A tyrosine on a β-strand of Amycolatopsis elongation factor Tu lies at the heart of this site, where several side chains of a nanobody gather around its ring.

Target sequence: MSLFSRRPAETPSGPFRFRISEIYQIPTRGIVVTGTVTDGTVQVGANAVVQLPGGARQVVVTRIETARRKRQSAEAGAEAGLYLSGLSTDDIPTVPGGDGQQQANNALSGVEVTSA

Starting nanobody sequence: QVQLVESGGGLVQPGGSLRLSCAASGFTFSNYAMNWVRQPPGKGLEWVSGIARSGFFATYADSVEGRFTIIRDNDKKMVYLQMTSLKTEDTAVYYCAKDKGGKHPILGAVSAVDSEGQGTQVTVSS

Here is the predicted structure of the unmutated complex.
Amino acid sequence: MSLFSRRPAETPSGPFRFRISEIYQIPTRGIVVTGTVTDGTVQVGANAVVQLPGGARQVVVTRIETARRKRQSAEAGAEAGLYLSGLSTDDIPTVPGGDGQQQANNALSGVEVTSA
Amino acid sequence: QVQLVESGGGLVQPGGSLRLSCAASGFTFSNYAMNWVRQPPGKGLEWVSGIARSGFFATYADSVEGRFTIIRDNDKKMVYLQMTSLKTEDTAVYYCAKDKGGKHPILGAVSAVDSEGQGTQVTVSS
Repeated sequence: MSLFSRRPAETPSGPFRFRISEIYQIPTRGIVVTGTVTDGTVQVGANAVVQLPGGARQVVVTRIETARRKRQSAEAGAEAGLYLSGLSTDDIPTVPGGDGQQQANNALSGVEVTSA
Repeated sequence: QVQLVESGGGLVQPGGSLRLSCAASGFTFSNYAMNWVRQPPGKGLEWVSGIARSGFFATYADSVEGRFTIIRDNDKKMVYLQMTSLKTEDTAVYYCAKDKGGKHPILGAVSAVDSEGQGTQVTVSS
């Protein structure tokens, strides 16, 4: 084995926890969960698990935004948007809104996204 | 009845700045994401920016990222768009828009706009 022969770079990994506040669809970009990184550092490309009420869902973090800009990572304490592939709108429950409408954007509040 | 009233537009030179304001009434403002959309001369509506109902997450069309900042004040029921480094292609009527809400709230699409005001004209010209 050559010392200079390297595998392709692995998907970024490392332990993290992220607590969801809200969820939105961004056309052409996908589903974003907003909230706070509560532990560790999340990086673009990370494999993760969303702890849905109906069971854990495997996702990939495809894009991160903090401080209103696209980022490669977000560390503990950061408020962030994590774009997740592997989650669909059928996975999002609805809850009653204060104006009598169903509101999905806080339906996963408190749900965690954790490193796989 | 939903009402959105935009203001703050005007004539400005390239490189200049403007701050647009939007006063909202007739709905539970803090329950909805809010957007700015614009209509350039002779073109259809295009999305500019959206902000989550809490104000902690905002996102932007690629063409304005780094130059525009969306802000909301839930106590005053206001949305703002701070525009800097304005270009002639930013010339448009700008509309404040309420997200539809419901099962699948959407930022970043004009098709998700539920209501908008009469708009405010921004003209960027030498």

All structures and binding effects here are computed predictions, not experimental results. Residues are numbered sequentially along each chain, without an antibody numbering scheme.

The tyrosine, target Y24, meets binder A33, A52, P105 and L107. Nearby, binder F57 lies across target V32, T34, E65, G81 and Y83, and binder R53 forms a salt bridge with target E22. Every swap is made in the binder, and each mutant is compared with the parent sequence, the best design up to that point.

## Mutant 1: F57M

F57M is predicted to destabilize the complex. Of the target patch under the phenylalanine ring, methionine reaches only V32, and binder T59 loses its hydrogen bond to target R29. A flexible chain probably covers these strands less well than a flat ring, even though neighbouring binder F56 picks up target T34 and A80.

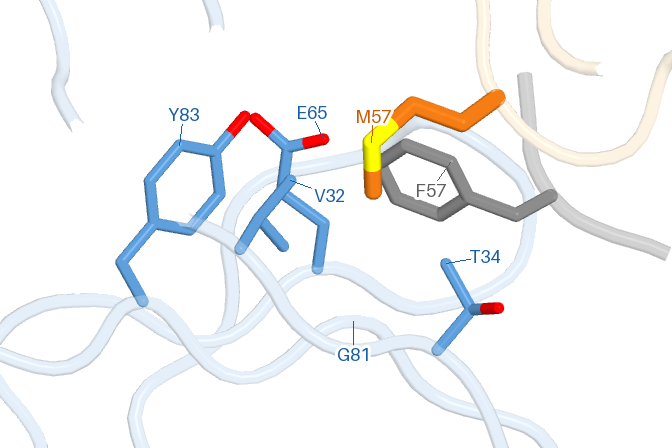
F57M beside target V32, T34, E65, G81 and Y83, with the old side chain gray, the new one orange and target residues blue. These views use one predicted model apiece and draw its polar contacts as dashes; a bond that most other predictions lack is treated as absent in the text.

## Mutant 2: H104Y

H104Y leaves the prediction essentially unchanged. Tyrosine keeps histidine's contact with target T89, hydrogen-bonds to its backbone and reaches target A104, while binder I106 leaves target Q25. The added contacts bring no net benefit, and histidine stays.

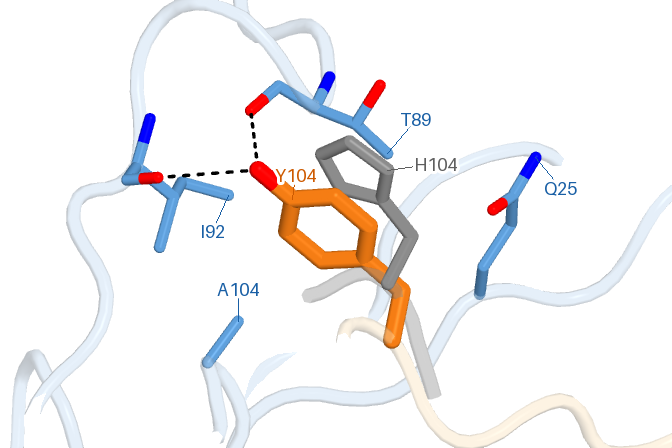
H104Y with target Q25, T89, I92 and A104.

## Mutant 3: A52N+I106Y

A52N+I106Y comes out level with the parent sequence and is not kept. Asparagine adds a hydrogen bond to target E22 while still touching Y24, and tyrosine replaces isoleucine against target Q25. The new bond may only repay the cost of taking polar groups out of water.

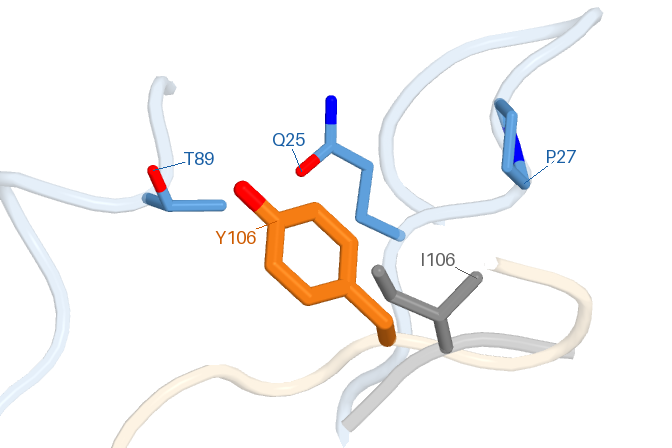
I106Y with target Q25, P27 and T89.

## Mutant 4: T28Y+A33V

Predicted stability holds steady with T28Y+A33V, so the parent sequence stands. Threonine only grazes target D99, whereas tyrosine rests on G98; valine, like alanine, meets target Y24. Both larger side chains fit, although binder R53 and I106 lose their packing against target E22 and Q25, respectively.

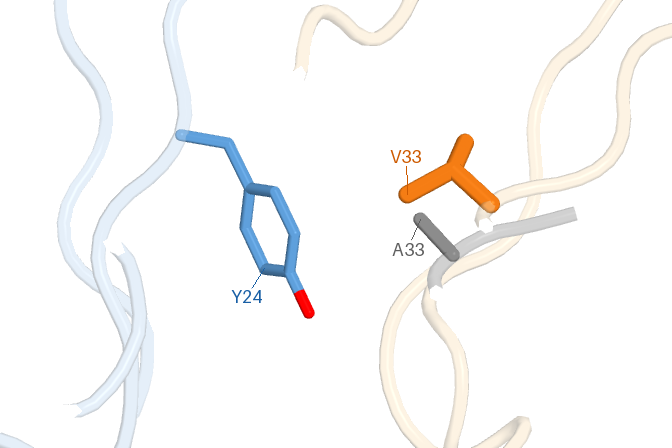
A33V beside target Y24.

## Mutant 5: F57N

F57N is predicted to destabilize the complex severely. The mutant cannot be placed reliably on the target, so its contacts are unknown. A small polar amide is presumably a poor substitute for the ring covering target V32, T34 and G81.

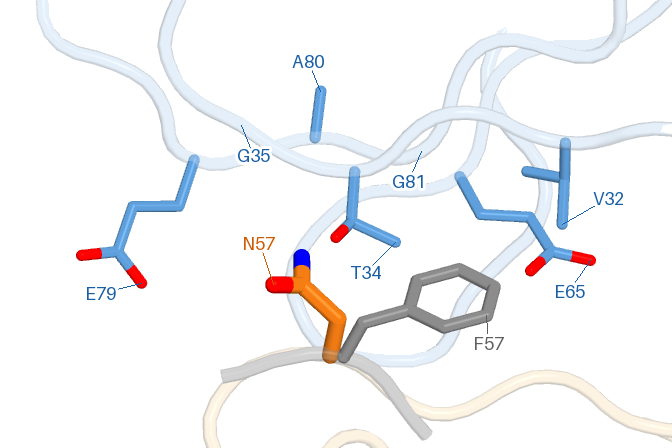
F57N near target V32, T34, E65 and G81.

## Mutant 6: I51Q

I51Q comes out ahead in the prediction and enters the parent sequence. Isoleucine and glutamine both merely brush target R68, and binder I106 loses its contact with target Q25. The contacts do not explain the gain.

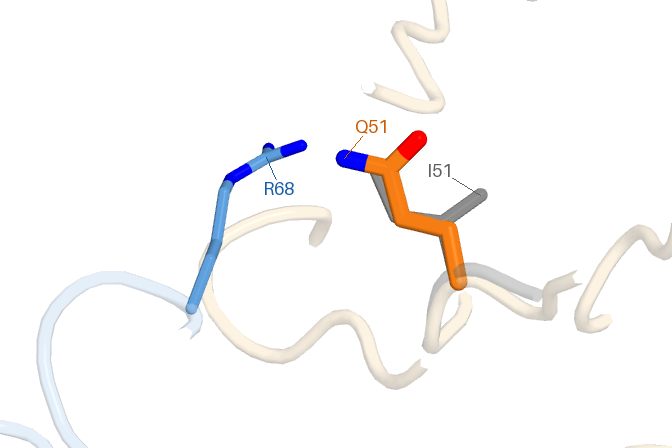
I51Q beside target R68.

## Mutant 7: F57L

F57L falls far behind in the prediction. Leucine retains target V32 and T34 but gives up E65 and G81, while binder A33, A58 and T59 lose contacts with target Y24, R68 and R29, respectively. Hydrophobicity alone seems insufficient: the ring's breadth may help seat the surrounding interface.

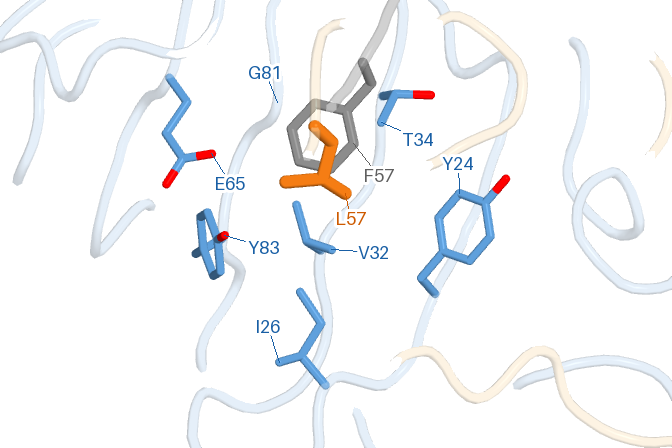
F57L among target Y24, V32, T34, E65 and G81.

## Mutant 8: N31L

N31L makes no appreciable difference to the prediction and is set aside. Leucine settles against target G98 and D99, which asparagine only skims. Closer contact with this glycine and aspartate apparently offers an aliphatic chain little reward.

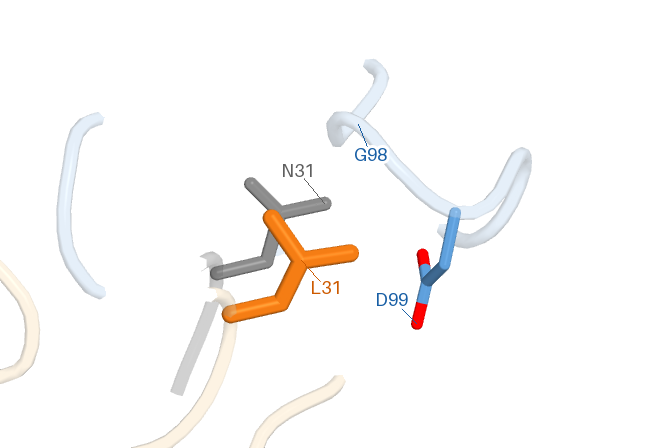
N31L with target G98 and D99.

## Mutant 9: R53A+K103G

R53A+K103G comes out behind in the prediction. Alanine forfeits the salt bridge to target E22, although the binder backbone at 53 and 54 now hydrogen-bonds to that residue. Glycine loses lysine's contact with target T94, and hydrogen bonds from binder Y32 to target D99 and binder G102 to target A104 disappear. The lost charge pair or a looser loop could be responsible.

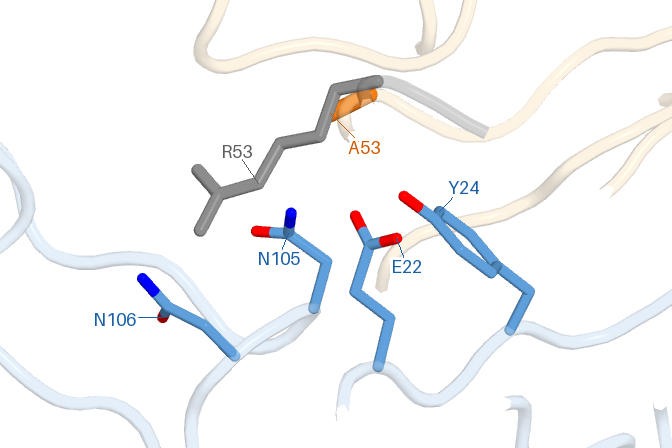
R53A with target E22, Y24, N105 and N106.

## Mutant 10: F57I+G101E

A large destabilization is predicted for F57I+G101E, and no dependable bound structure emerges. Isoleucine removes the ring from the patch around target V32, while glutamate adds bulk and charge where glycine scarcely reaches target Q103. The other swaps at 57 make the missing ring a likely cause, but G101E may contribute.

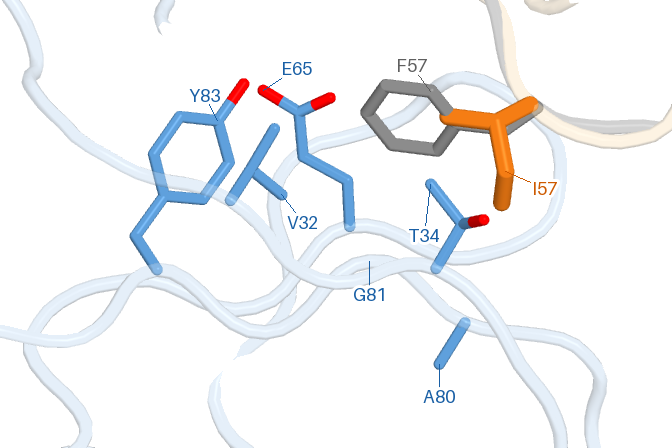
F57I laid onto the parent sequence's pose, near target V32, T34, E65 and G81.

## Mutant 11: N31F+R53A

N31F+R53A is predicted to stabilize the complex, and both swaps are carried forward. Phenylalanine lies against target G98, which asparagine hardly reaches, and binder T28 gains a hydrogen bond to target D99. Alanine again gives up the salt bridge to target E22, but keeps its backbone bond to Y24 as the backbone of binder S54 engages E22.

Glycine leaves its backbone open to a flat ring, which may favor F31. Neither swap is tested alone, but the salt bridge is evidently dispensable in this combination.

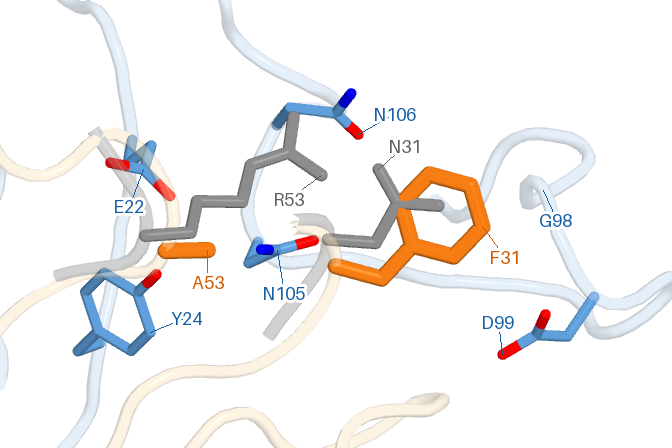
N31F+R53A with target E22, Y24, G98 and D99.

## Mutant 12: F56R+K103F

F56R+K103F ends up far behind in the prediction, without a trustworthy placement on the target. In the parent sequence, binder F56 touches target E79 and binder K103 touches target T94. Arginine might seem a natural partner for the glutamate, but no benefit shows, and the loss cannot be assigned to either swap.

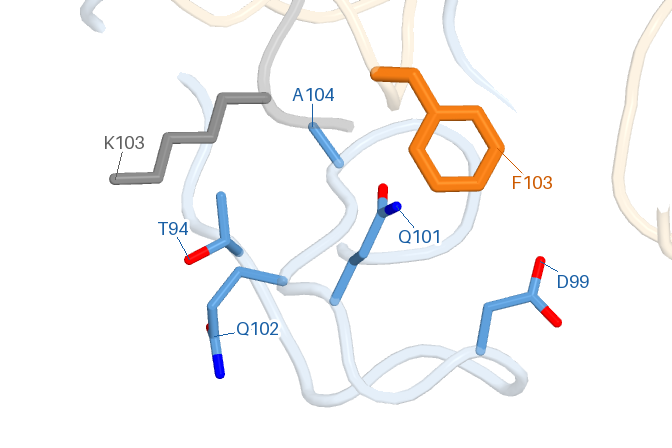
K103F laid onto the parent sequence's pose, near target T94, D99, Q101, Q102 and A104.

## Mutant 13: A33L+F57E

A33L+F57E is predicted to destabilize the complex greatly, leaving its geometry uncertain. Glutamate would put a negative charge near target E65 in place of the ring, and leucine could crowd target Y24 where alanine fits. Either effect, or both, may matter.

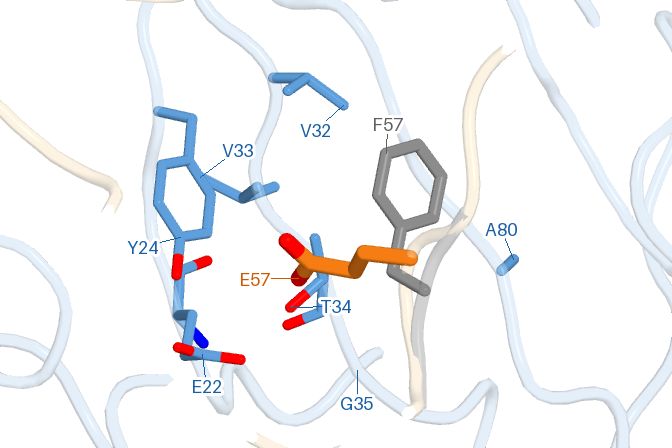
F57E laid onto the parent sequence's pose, near target E22, Y24, V32 and T34.

## Mutant 14: F57I+G108S

With F57I+G108S, the mutant trails far behind in the prediction and its contacts cannot be established. Serine replaces a glycine at the fringe of target P27, and isoleucine replaces the ring over target V32 and T34. A similar loss with different partner swaps points toward F57I, without isolating it.

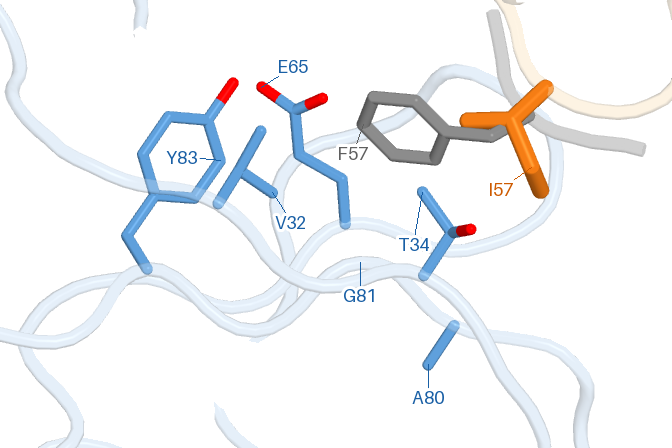
F57I with target V32, T34, E65, G81 and Y83.

## Mutant 15: P105T+L107M

P105T+L107M is neutral in the prediction and is not retained. Threonine preserves proline's contacts with target Y24, A104 and N105, and methionine preserves leucine's with target Y24 and I26. Both still hydrogen-bond to target Q25, backbone to backbone, which may explain the tolerance for side chains of similar size.

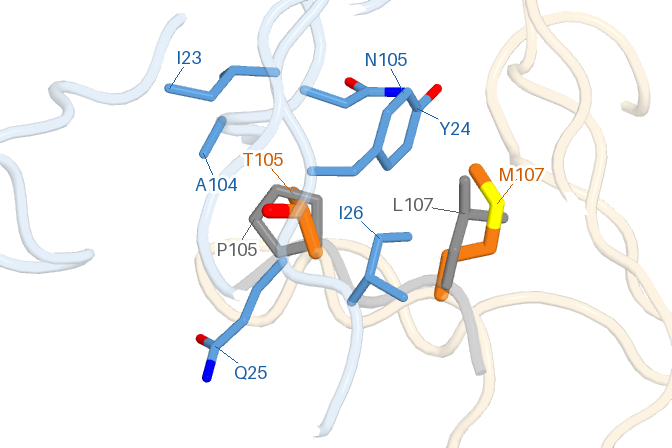
P105T+L107M with target Y24, Q25, I26, A104 and N105.

## Mutant 16: K103N+P105L

K103N+P105L is predicted to destabilize the complex. Asparagine makes only glancing contact with target T94, where lysine rests closely. Leucine keeps target Y24 and A104 but trades N105 for I23, T89 and I92. Its wider reach may distort the binder loop, or the loss of lysine may outweigh any gain.

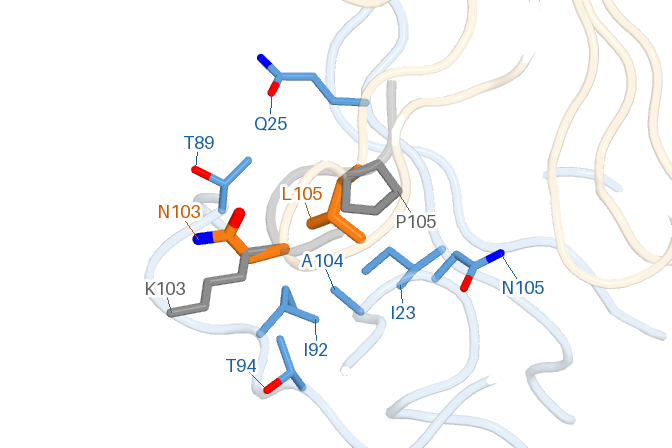
K103N+P105L with target I23, T89, I92, T94, A104 and N105.

## Mutant 17: Q51I+L107I

Q51I+L107I comes out ahead in the prediction and becomes the parent sequence. Position 51 returns to isoleucine and loses its faint contact with target R68. Binder I107, like leucine, touches target Y24 and I26 and pairs with the backbone of Q25. A β-branched residue may suit this strand-like pairing, but the contacts do not explain the gain, and neither swap is isolated here.

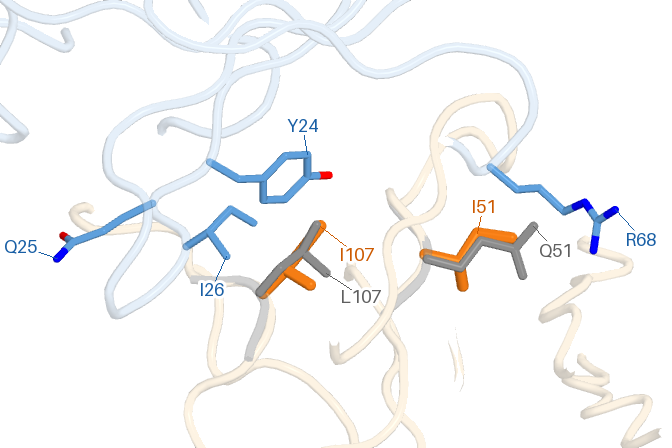
Q51I+L107I with target Y24, Q25, I26 and R68.

## What the target favors

Mutant 17 is the best design overall. It differs from the start by N31F+R53A+L107I and comes out far ahead of it in the prediction, with a confidently modelled interface.

Final sequence: QVQLVESGGGLVQPGGSLRLSCAASGFTFSFYAMNWVRQPPGKGLEWVSGIAASGFFATYADSVEGRFTIIRDNDKKMVYLQMTSLKTEDTAVYYCAKDKGGKHPIIGAVSAVDSEGQGTQVTVSS

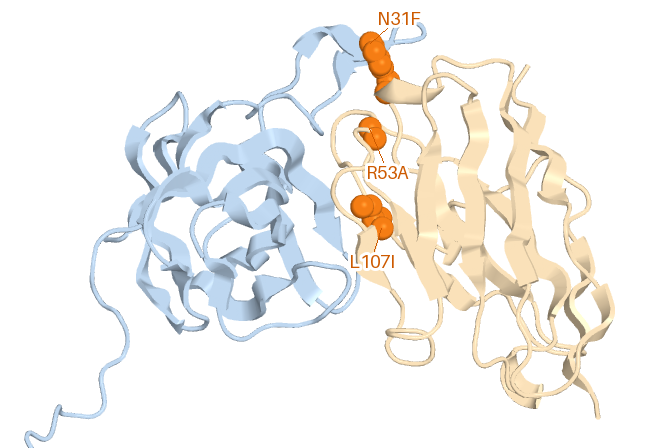
The final complex, with the target pale blue, the binder pale orange and side chains that differ from the start as orange spheres.

Above all, the predictions favor phenylalanine at binder position 57, spread over target V32, T34, E65 and G81. Around target Y24, they accept small residues at binder 33 and 52, proline or threonine at 105, and a medium-sized hydrophobic residue at 107, with the backbone paired to target Q25. They also favor phenylalanine at binder 31, against target G98, in combination with alanine at 53.

The clearest thing to avoid is an aliphatic or polar replacement at 57. Binder K103, against target T94, also seems worth keeping, since every mutant lacking it falls behind, though always with a second swap. Extra hydrogen bonds or contacts alone are no assurance of stronger predicted binding.